User: Which surface does this minibinder cover on its target, a MAPEG family-domain-containing protein from Jimgerdemannia flammicorona?

Target: MPPLDLRRQLRQLGLPFPTTAIPAPLLVPGVPLLYLLGTYFARKIQSTGILDGVLVPWFARAGVKKENVPFATLGVVWTLTYCHPRIHRQELRGLSARLLASHENLMEQFPGFASAMIIAHIAKVPLDKQIGFGLLHMISRMAFYPAYIFNVDIARTSSFYIGLGCLPWLFGLSVLPEIVA

Starting binder: DELLTAMPIFHIINIIVIITAIIIGIKNGKSPDEAMEIAIKAAIIVYKISVKYLKKLMKKKKKKKKKKKKKKQ

Here is the predicted structure of the unmutated complex.
Amino acid sequence: MPPLDLRRQLRQLGLPFPTTAIPAPLLVPGVPLLYLLGTYFARKIQSTGILDGVLVPWFARAGVKKENVPFATLGVVWTLTYCHPRIHRQELRGLSARLLASHENLMEQFPGFASAMIIAHIAKVPLDKQIGFGLLHMISRMAFYPAYIFNVDIARTSSFYIGLGCLPWLFGLSVLPEIVA
Amino acid sequence: DELLTAMPIFHIINIIVIITAIIIGIKNGKSPDEAMEIAIKAAIIVYKISVKYLKKLMKKKKKKKKKKKKKKQ
Repeated sequence: MPPLDLRRQLRQLGLPFPTTAIPAPLLVPGVPLLYLLGTYFARKIQSTGILDGVLVPWFARAGVKKENVPFATLGVVWTLTYCHPRIHRQELRGLSARLLASHENLMEQFPGFASAMIIAHIAKVPLDKQIGFGLLHMISRMAFYPAYIFNVDIARTSSFYIGLGCLPWLFGLSVLPEIVA
Repeated sequence: DELLTAMPIFHIINIIVIITAIIIGIKNGKSPDEAMEIAIKAAIIVYKISVKYLKKLMKKKKKKKKKKKKKKQ
């Protein structure tokens, strides 16, 4: 039986999706690659229109006009920053500690997301781009939260960097629309 | 410490390689997507080189710790 330790093989190859098993000194030079991959895949996923096709009608049934979907994504992500009921602050171990850490991570990214979405609105970035990257960031944070809590390393890393990767496109389209488009 | 110095150097090198590859791609008429694909390939190579070097430094640090432990005993 040829046992393949996929985590060991990924570390040996220096692949772009590090695990918690990768020692910190080996992770640090890989962070720029992770940012680049997240940015690349955020564009690829946004361009499919899959999230728009599924979620825009859902928002419409909830009474949210298509033009307001970008604002709705802000509201959903903001709500997640406070989504930690029954946290016992004095006894933060294991699951509770991961719950607090996931909340802190969501709070750390929110100003960047909010800024990117607000600036994209002001700069009149095409609505389909605002919707697509807003929805992708929203879904990525919704996936990040449980992945962090339940210690699913690959899902946590992928959702973090893909969600973060939405922001460079929104800022880039706001500042240099002719080049980034 | 050699390890603490090398980590940020390779981080900065990889950033420079990524930015340079993207700029060259766009100047050569590549789409942003195509330019990023070229940059990803370049960044993987740089990362592999950095891992090889950093693993050597990690081994060296482990040997120093073992020598200090034996001296203490």

Model: Its two helices cover a largely hydrophobic stretch from target Pro23 to Tyr40, plus nearby Arg43, Lys44 and Trp169. All structures and binding effects here are computed predictions, not laboratory measurements. Each variant is built from and compared with the reference, the best design so far.

User: Binder Ala39 grazes target Leu36, and binder Ala43 rests on target Leu33. Is the A39P, A43V variant predicted to bind more strongly?

Model: No, it appears to bind far more weakly, with no reliable placement. Proline may disrupt the second helix, or valine may crowd the interface.

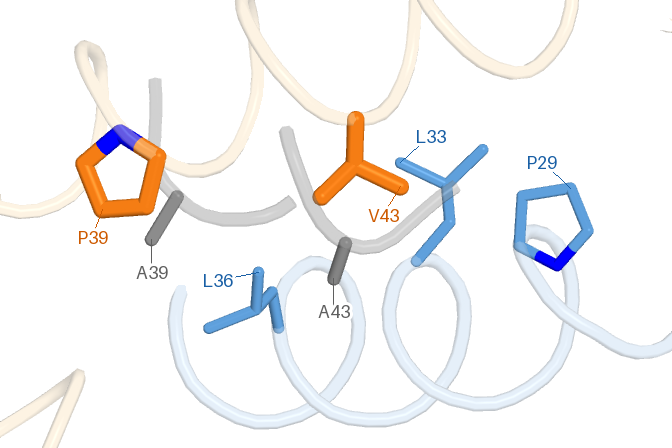
A43V and A39P near target Pro29, Leu33 and Leu36, with old side chains gray, new ones orange and target residues blue. Dashes in these pictures mark polar contacts in a single prediction; the description keeps to bonds found in a majority of the models.

User: Binder Asn14 hydrogen-bonds to the backbone of target Pro29 and touches target Pro32, while binder Ile22 skims target Leu36. Could N14L with I22W boost binding?

Model: No, predicted binding drops sharply, and the binder's position becomes uncertain. Leucine's side chain cannot make that hydrogen bond, and tryptophan may be too bulky.

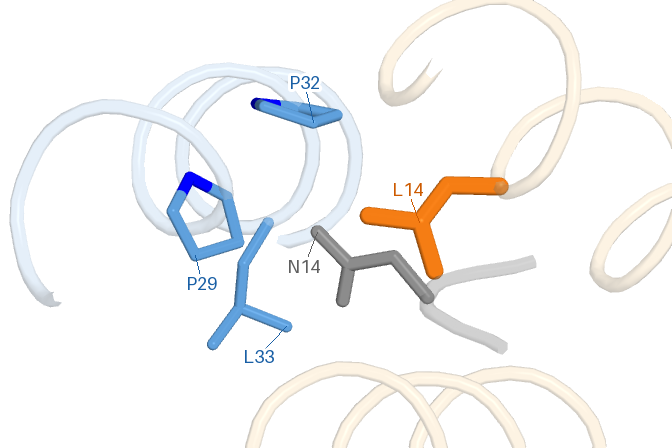
N14L with target Pro29, Pro32 and Leu33.

User: The binder's own Pro32 lies against target Trp169 and Val180, and its Ala43 against target Leu33. Good or bad for binding: P32D with A43G?

Model: Very bad, by prediction, and no dependable complex emerges. Aspartate brings charge to a hydrophobic spot, and glycine tends to loosen helices, so either could be responsible.

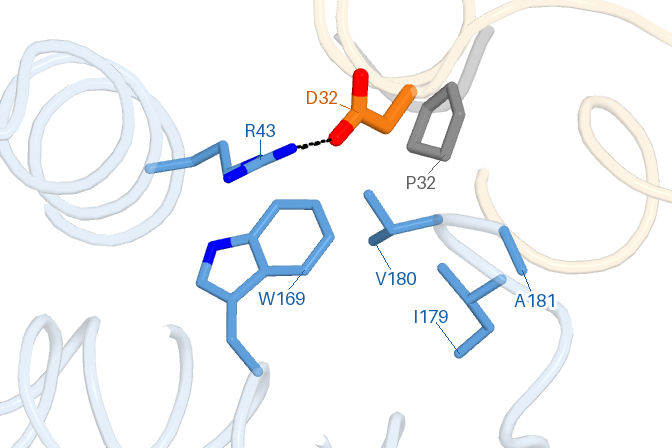
P32D with target Arg43, Trp169, Ile179 and Val180.

User: Binder Ile15 touches target Pro32, while binder Lys48 has no lasting partner. Is I15M with K48R predicted to bind more tightly?

Model: No, it appears comparable, so the reference stays. Methionine keeps the same contact and arginine gains none, which probably explains the tie.

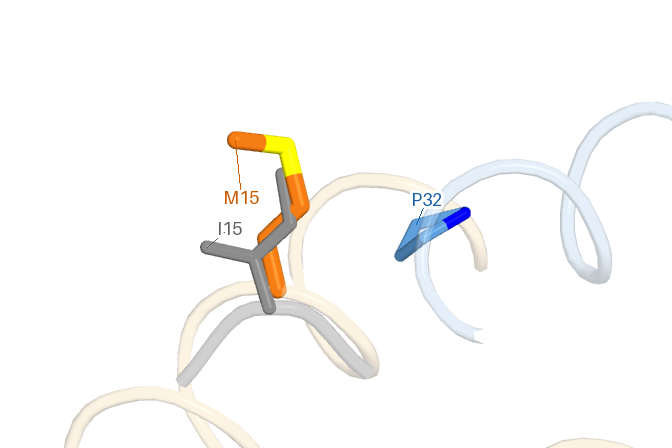
I15M beside target Pro32.

User: Binder Phe10 sits on target Pro29, and binder Glu37 leans on and hydrogen-bonds to target Tyr40. Could F10H with E37Q raise affinity?

Model: No, modelled affinity falls steeply. Glutamine preserves both interactions, but histidine only brushes target Tyr35. The binder shifts, and its first helix loses contacts with target Pro25 and Val28, perhaps because histidine is smaller and more polar than phenylalanine.

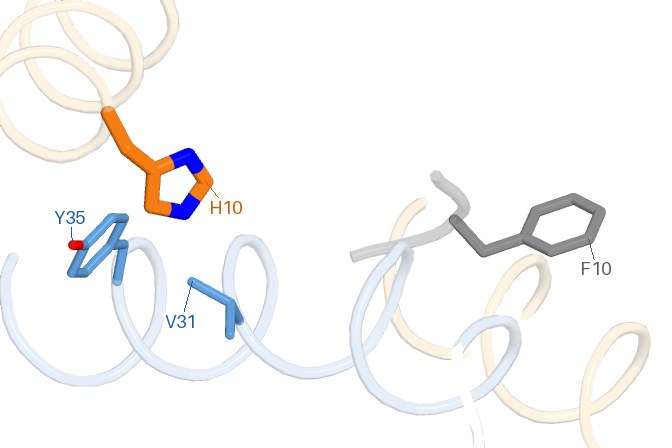
F10H near target Val31 and Tyr35, with the old binder laid onto the new pose.

User: Binder Leu3 touches target Pro25, and binder Asn14 meets target Pro29 and Pro32. Good or bad: L3V with N14Y?

Model: Predicted to be very bad. Tyrosine retains the backbone hydrogen bond and contacts target Pro29 and Pro32, but valine leaves target Pro25. The binder moves, and its Met7, His11 and Ile15 each lose a contact. The larger ring may displace the helix, or valine may be too short to anchor it.

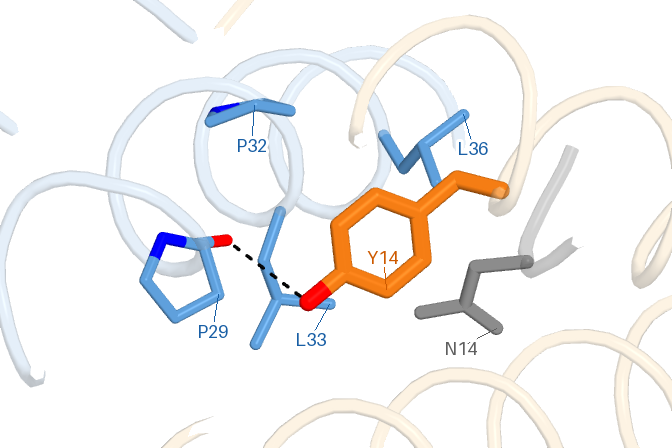
N14Y near target Pro29, Pro32, Leu33 and Leu36, with the old binder laid onto the new pose.

User: Binder Phe10 rests on target Pro29, and binder Pro32 on target Trp169 and Val180. Is F10Y with P32I predicted to bind more strongly?

Model: Yes, it appears stronger and becomes the reference. Tyrosine only grazes target Pro29, isoleucine lies against target Trp169, and binder Asp33 now also nestles against target Arg43. Isoleucine may suit this hydrophobic spot while letting its neighbour settle, though neither mutation is tested alone.

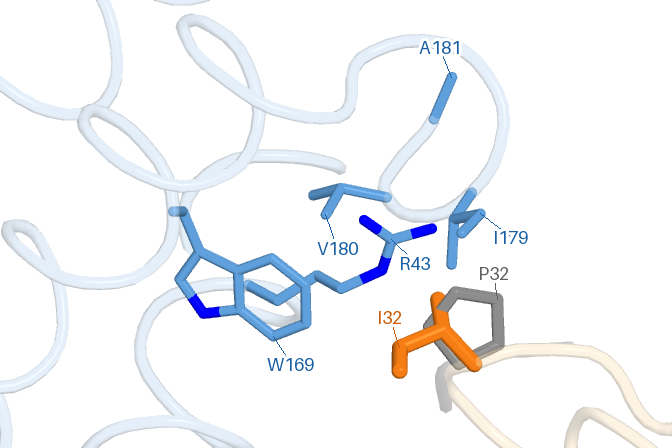
P32I with target Arg43, Trp169, Ile179 and Val180.

User: Binder Ile18 touches target Pro32 and Leu36, and binder Ile40 fits among target Leu36, Leu37 and Tyr40. Could I18V with I40Y boost binding?

Model: No, binding is expected to weaken greatly, and the binder cannot be placed reliably. Tyrosine may overfill a snug site, while valine may leave a gap.

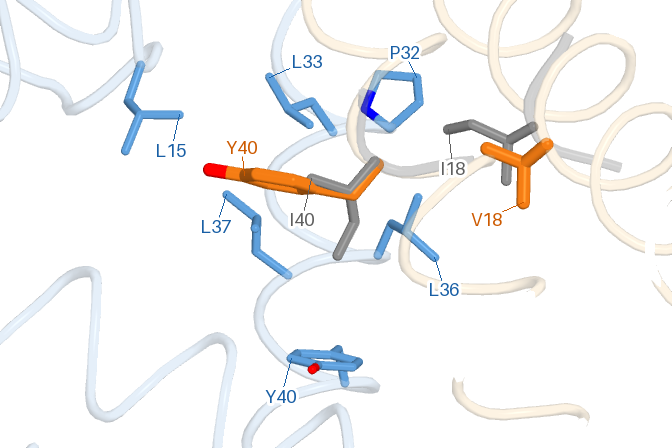
I40Y and I18V laid onto the earlier pose, near target Pro32, Leu36, Leu37 and Tyr40.

User: Binder Val51 skims target Leu26, and binder Lys62 has no stable contact. Good or bad: V51A with K62E?

Model: Neither, as predicted, so the reference holds. Alanine still skims target Leu26 and glutamate stays free, although binder Ser50 loses touch with target Pro29. Both mutated positions seem peripheral.

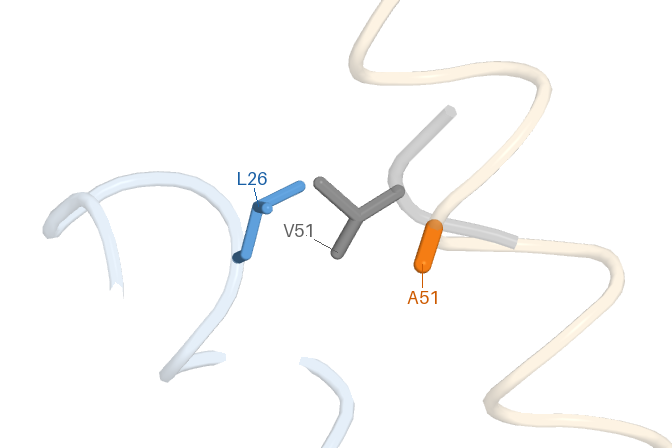
V51A beside target Leu26.

User: Binder Lys62 and Lys65 both lack steady target contacts. Is K62E with K65E predicted to bind more strongly?

Model: No, it appears comparable and is not kept. Neither glutamate engages the target, suggesting that charge matters little at these positions.

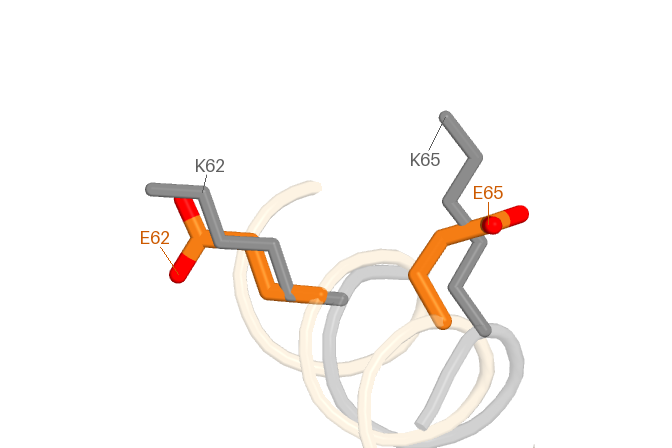
K62E and K65E, with the old binder laid onto the new pose and no target residue close enough to draw.

User: Binder His11 meets target Val28 and Pro32, and binder Ser50 meets target Pro29. Could H11W with S50V improve affinity?

Model: No, predicted affinity is lower. Both new side chains keep those partners, but binder Ala43 parts from target Leu33. Added bulk might alter the fit, though the contacts offer no clear explanation.

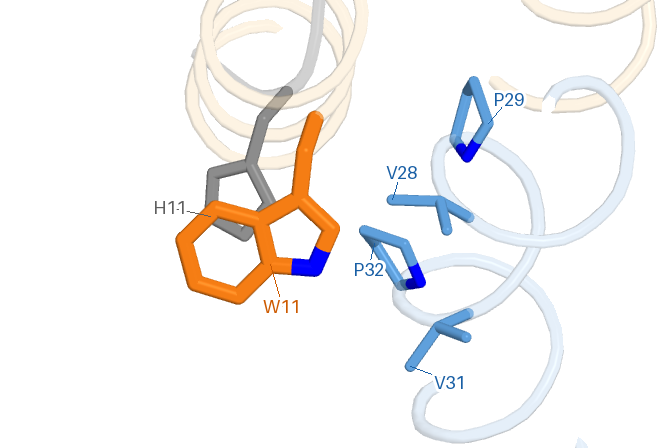
H11W with target Val28, Pro29, Val31 and Pro32.

User: Binder Ile18 contacts target Pro32 and Leu36, and binder Leu54 covers target Leu26 and Pro29. Good or bad: I18T with L54K?

Model: Very bad, in the prediction. Threonine keeps only target Leu36, lysine finds no steady partner, and binder Leu3 and Met7 lose their contacts. Polar and charged groups probably match this greasy surface poorly.

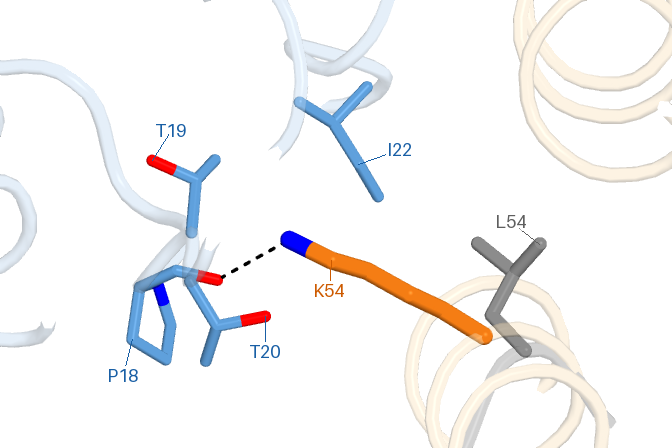
L54K near target Pro18, Thr19, Thr20 and Ile22, with the old binder laid onto the new pose.

User: Binder Ile32 touches target Trp169, and binder Glu37 hydrogen-bonds to target Tyr40. Is I32R with E37R predicted to bind more tightly?

Model: No, it appears far weaker, with no trustworthy arrangement. Both mutations add positive charge near target Arg43 and Lys44, so repulsion is a plausible cause.

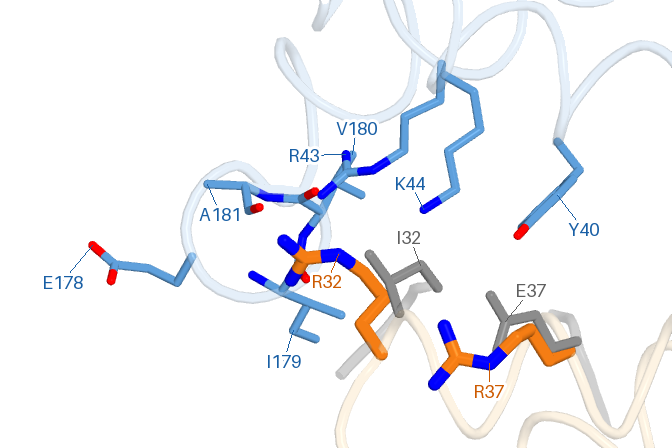
I32R and E37R laid onto the earlier pose, near target Tyr40, Arg43, Lys44 and Val180.

User: Binder Met7 lies on target Pro25 and Val28, and binder Ile18 on target Pro32 and Leu36. Could M7F with I18L boost binding?

Model: No, computed binding is much weaker. The binder shifts, phenylalanine meets target Leu15 instead, and leucine retains only target Leu36. Binder Tyr10 gains a hydrogen bond to the backbone of target Val28, but binder Leu3 and His11 lose their contacts. Both replacements are hydrophobic, so shape likely matters too.

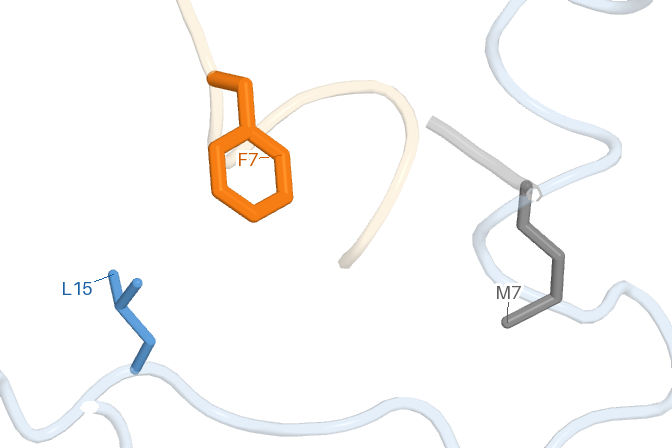
M7F near target Leu15, with the old binder laid onto the new pose.

User: Binder Asp33 forms salt bridges with target Arg43 and Lys44, and binder Leu54 rests on target Leu26 and Pro29. Good or bad: D33S with L54Q?

Model: Bad, by prediction. Serine makes only glancing contacts. Glutamine keeps target Leu26 and hydrogen-bonds to the backbone of target Pro25, which apparently cannot offset losing the salt bridges and the contact with target Pro29.

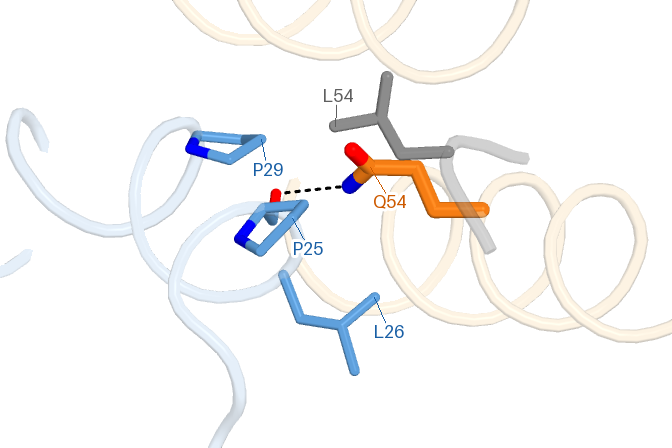
L54Q with target Pro25, Leu26 and Pro29.

User: Binder Ile15 sits against target Pro32, while binder Lys69 has no lasting partner. Is I15T with K69E predicted to bind more strongly?

Model: Yes, it appears stronger and becomes the reference. Threonine just brushes target Pro32, and glutamate stays free. Binder Val51 settles onto target Leu26, while binder Asn14 loses its hydrogen bond and binder Ala43 its contact. These changes do not readily explain the gain, and neither mutation can be credited alone.

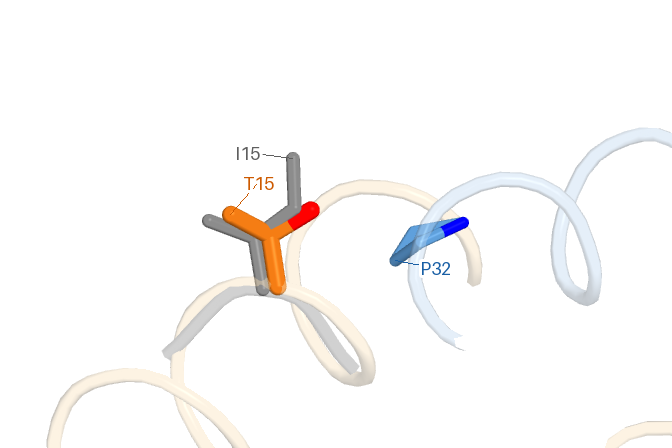
I15T beside target Pro32.

User: Which design comes out best overall?

Model: The one carrying F10Y, I15T, P32I and K69E, which has a confidently modelled interface and is predicted to bind better than the start.

Final binder: DELLTAMPIYHIINTIVIITAIIIGIKNGKSIDEAMEIAIKAAIIVYKISVKYLKKLMKKKKKKKKKKEKKKQ

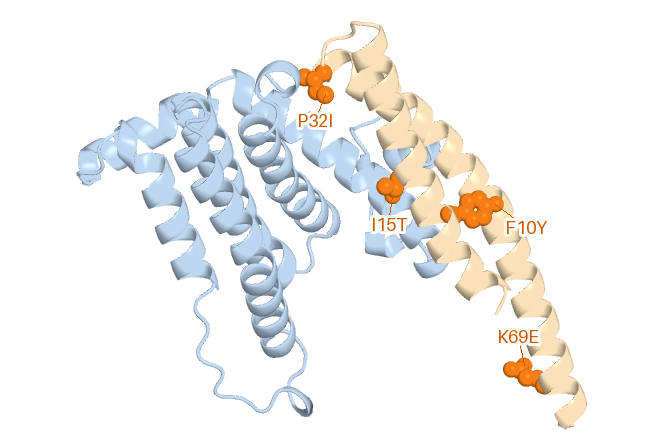
The final complex, with the target pale blue, the binder pale orange and side chains that differ from the start as orange spheres.

User: What does this target want from a binder?

Model: The predictions favor closely fitting, mostly hydrophobic side chains. On the binder's first helix, Leu3, Met7, His11, Asn14 and Ile18 follow the target from Pro25 to Leu36, with tyrosine accepted at binder position 10 and threonine at 15. On its second helix, they favor aliphatic Ile32 against target Trp169, Ile40 among target Leu36, Leu37 and Tyr40, and Leu54 over target Leu26 and Pro29. Binder Met36, Ile44, Tyr47 and Met58 also line the interface but are untested.

The favored polar pairings are binder Asp33 with target Arg43 and Lys44, and binder Glu37 with target Tyr40. Within the binder, the predictions argue against charge at 32, arginine at 37, polar residues at 54, bulkier rings at 7, 11, 14 or 40, replacing Ile18, and proline or glycine midway along the second helix. Because the mutations come in pairs, each single-position preference remains an inference.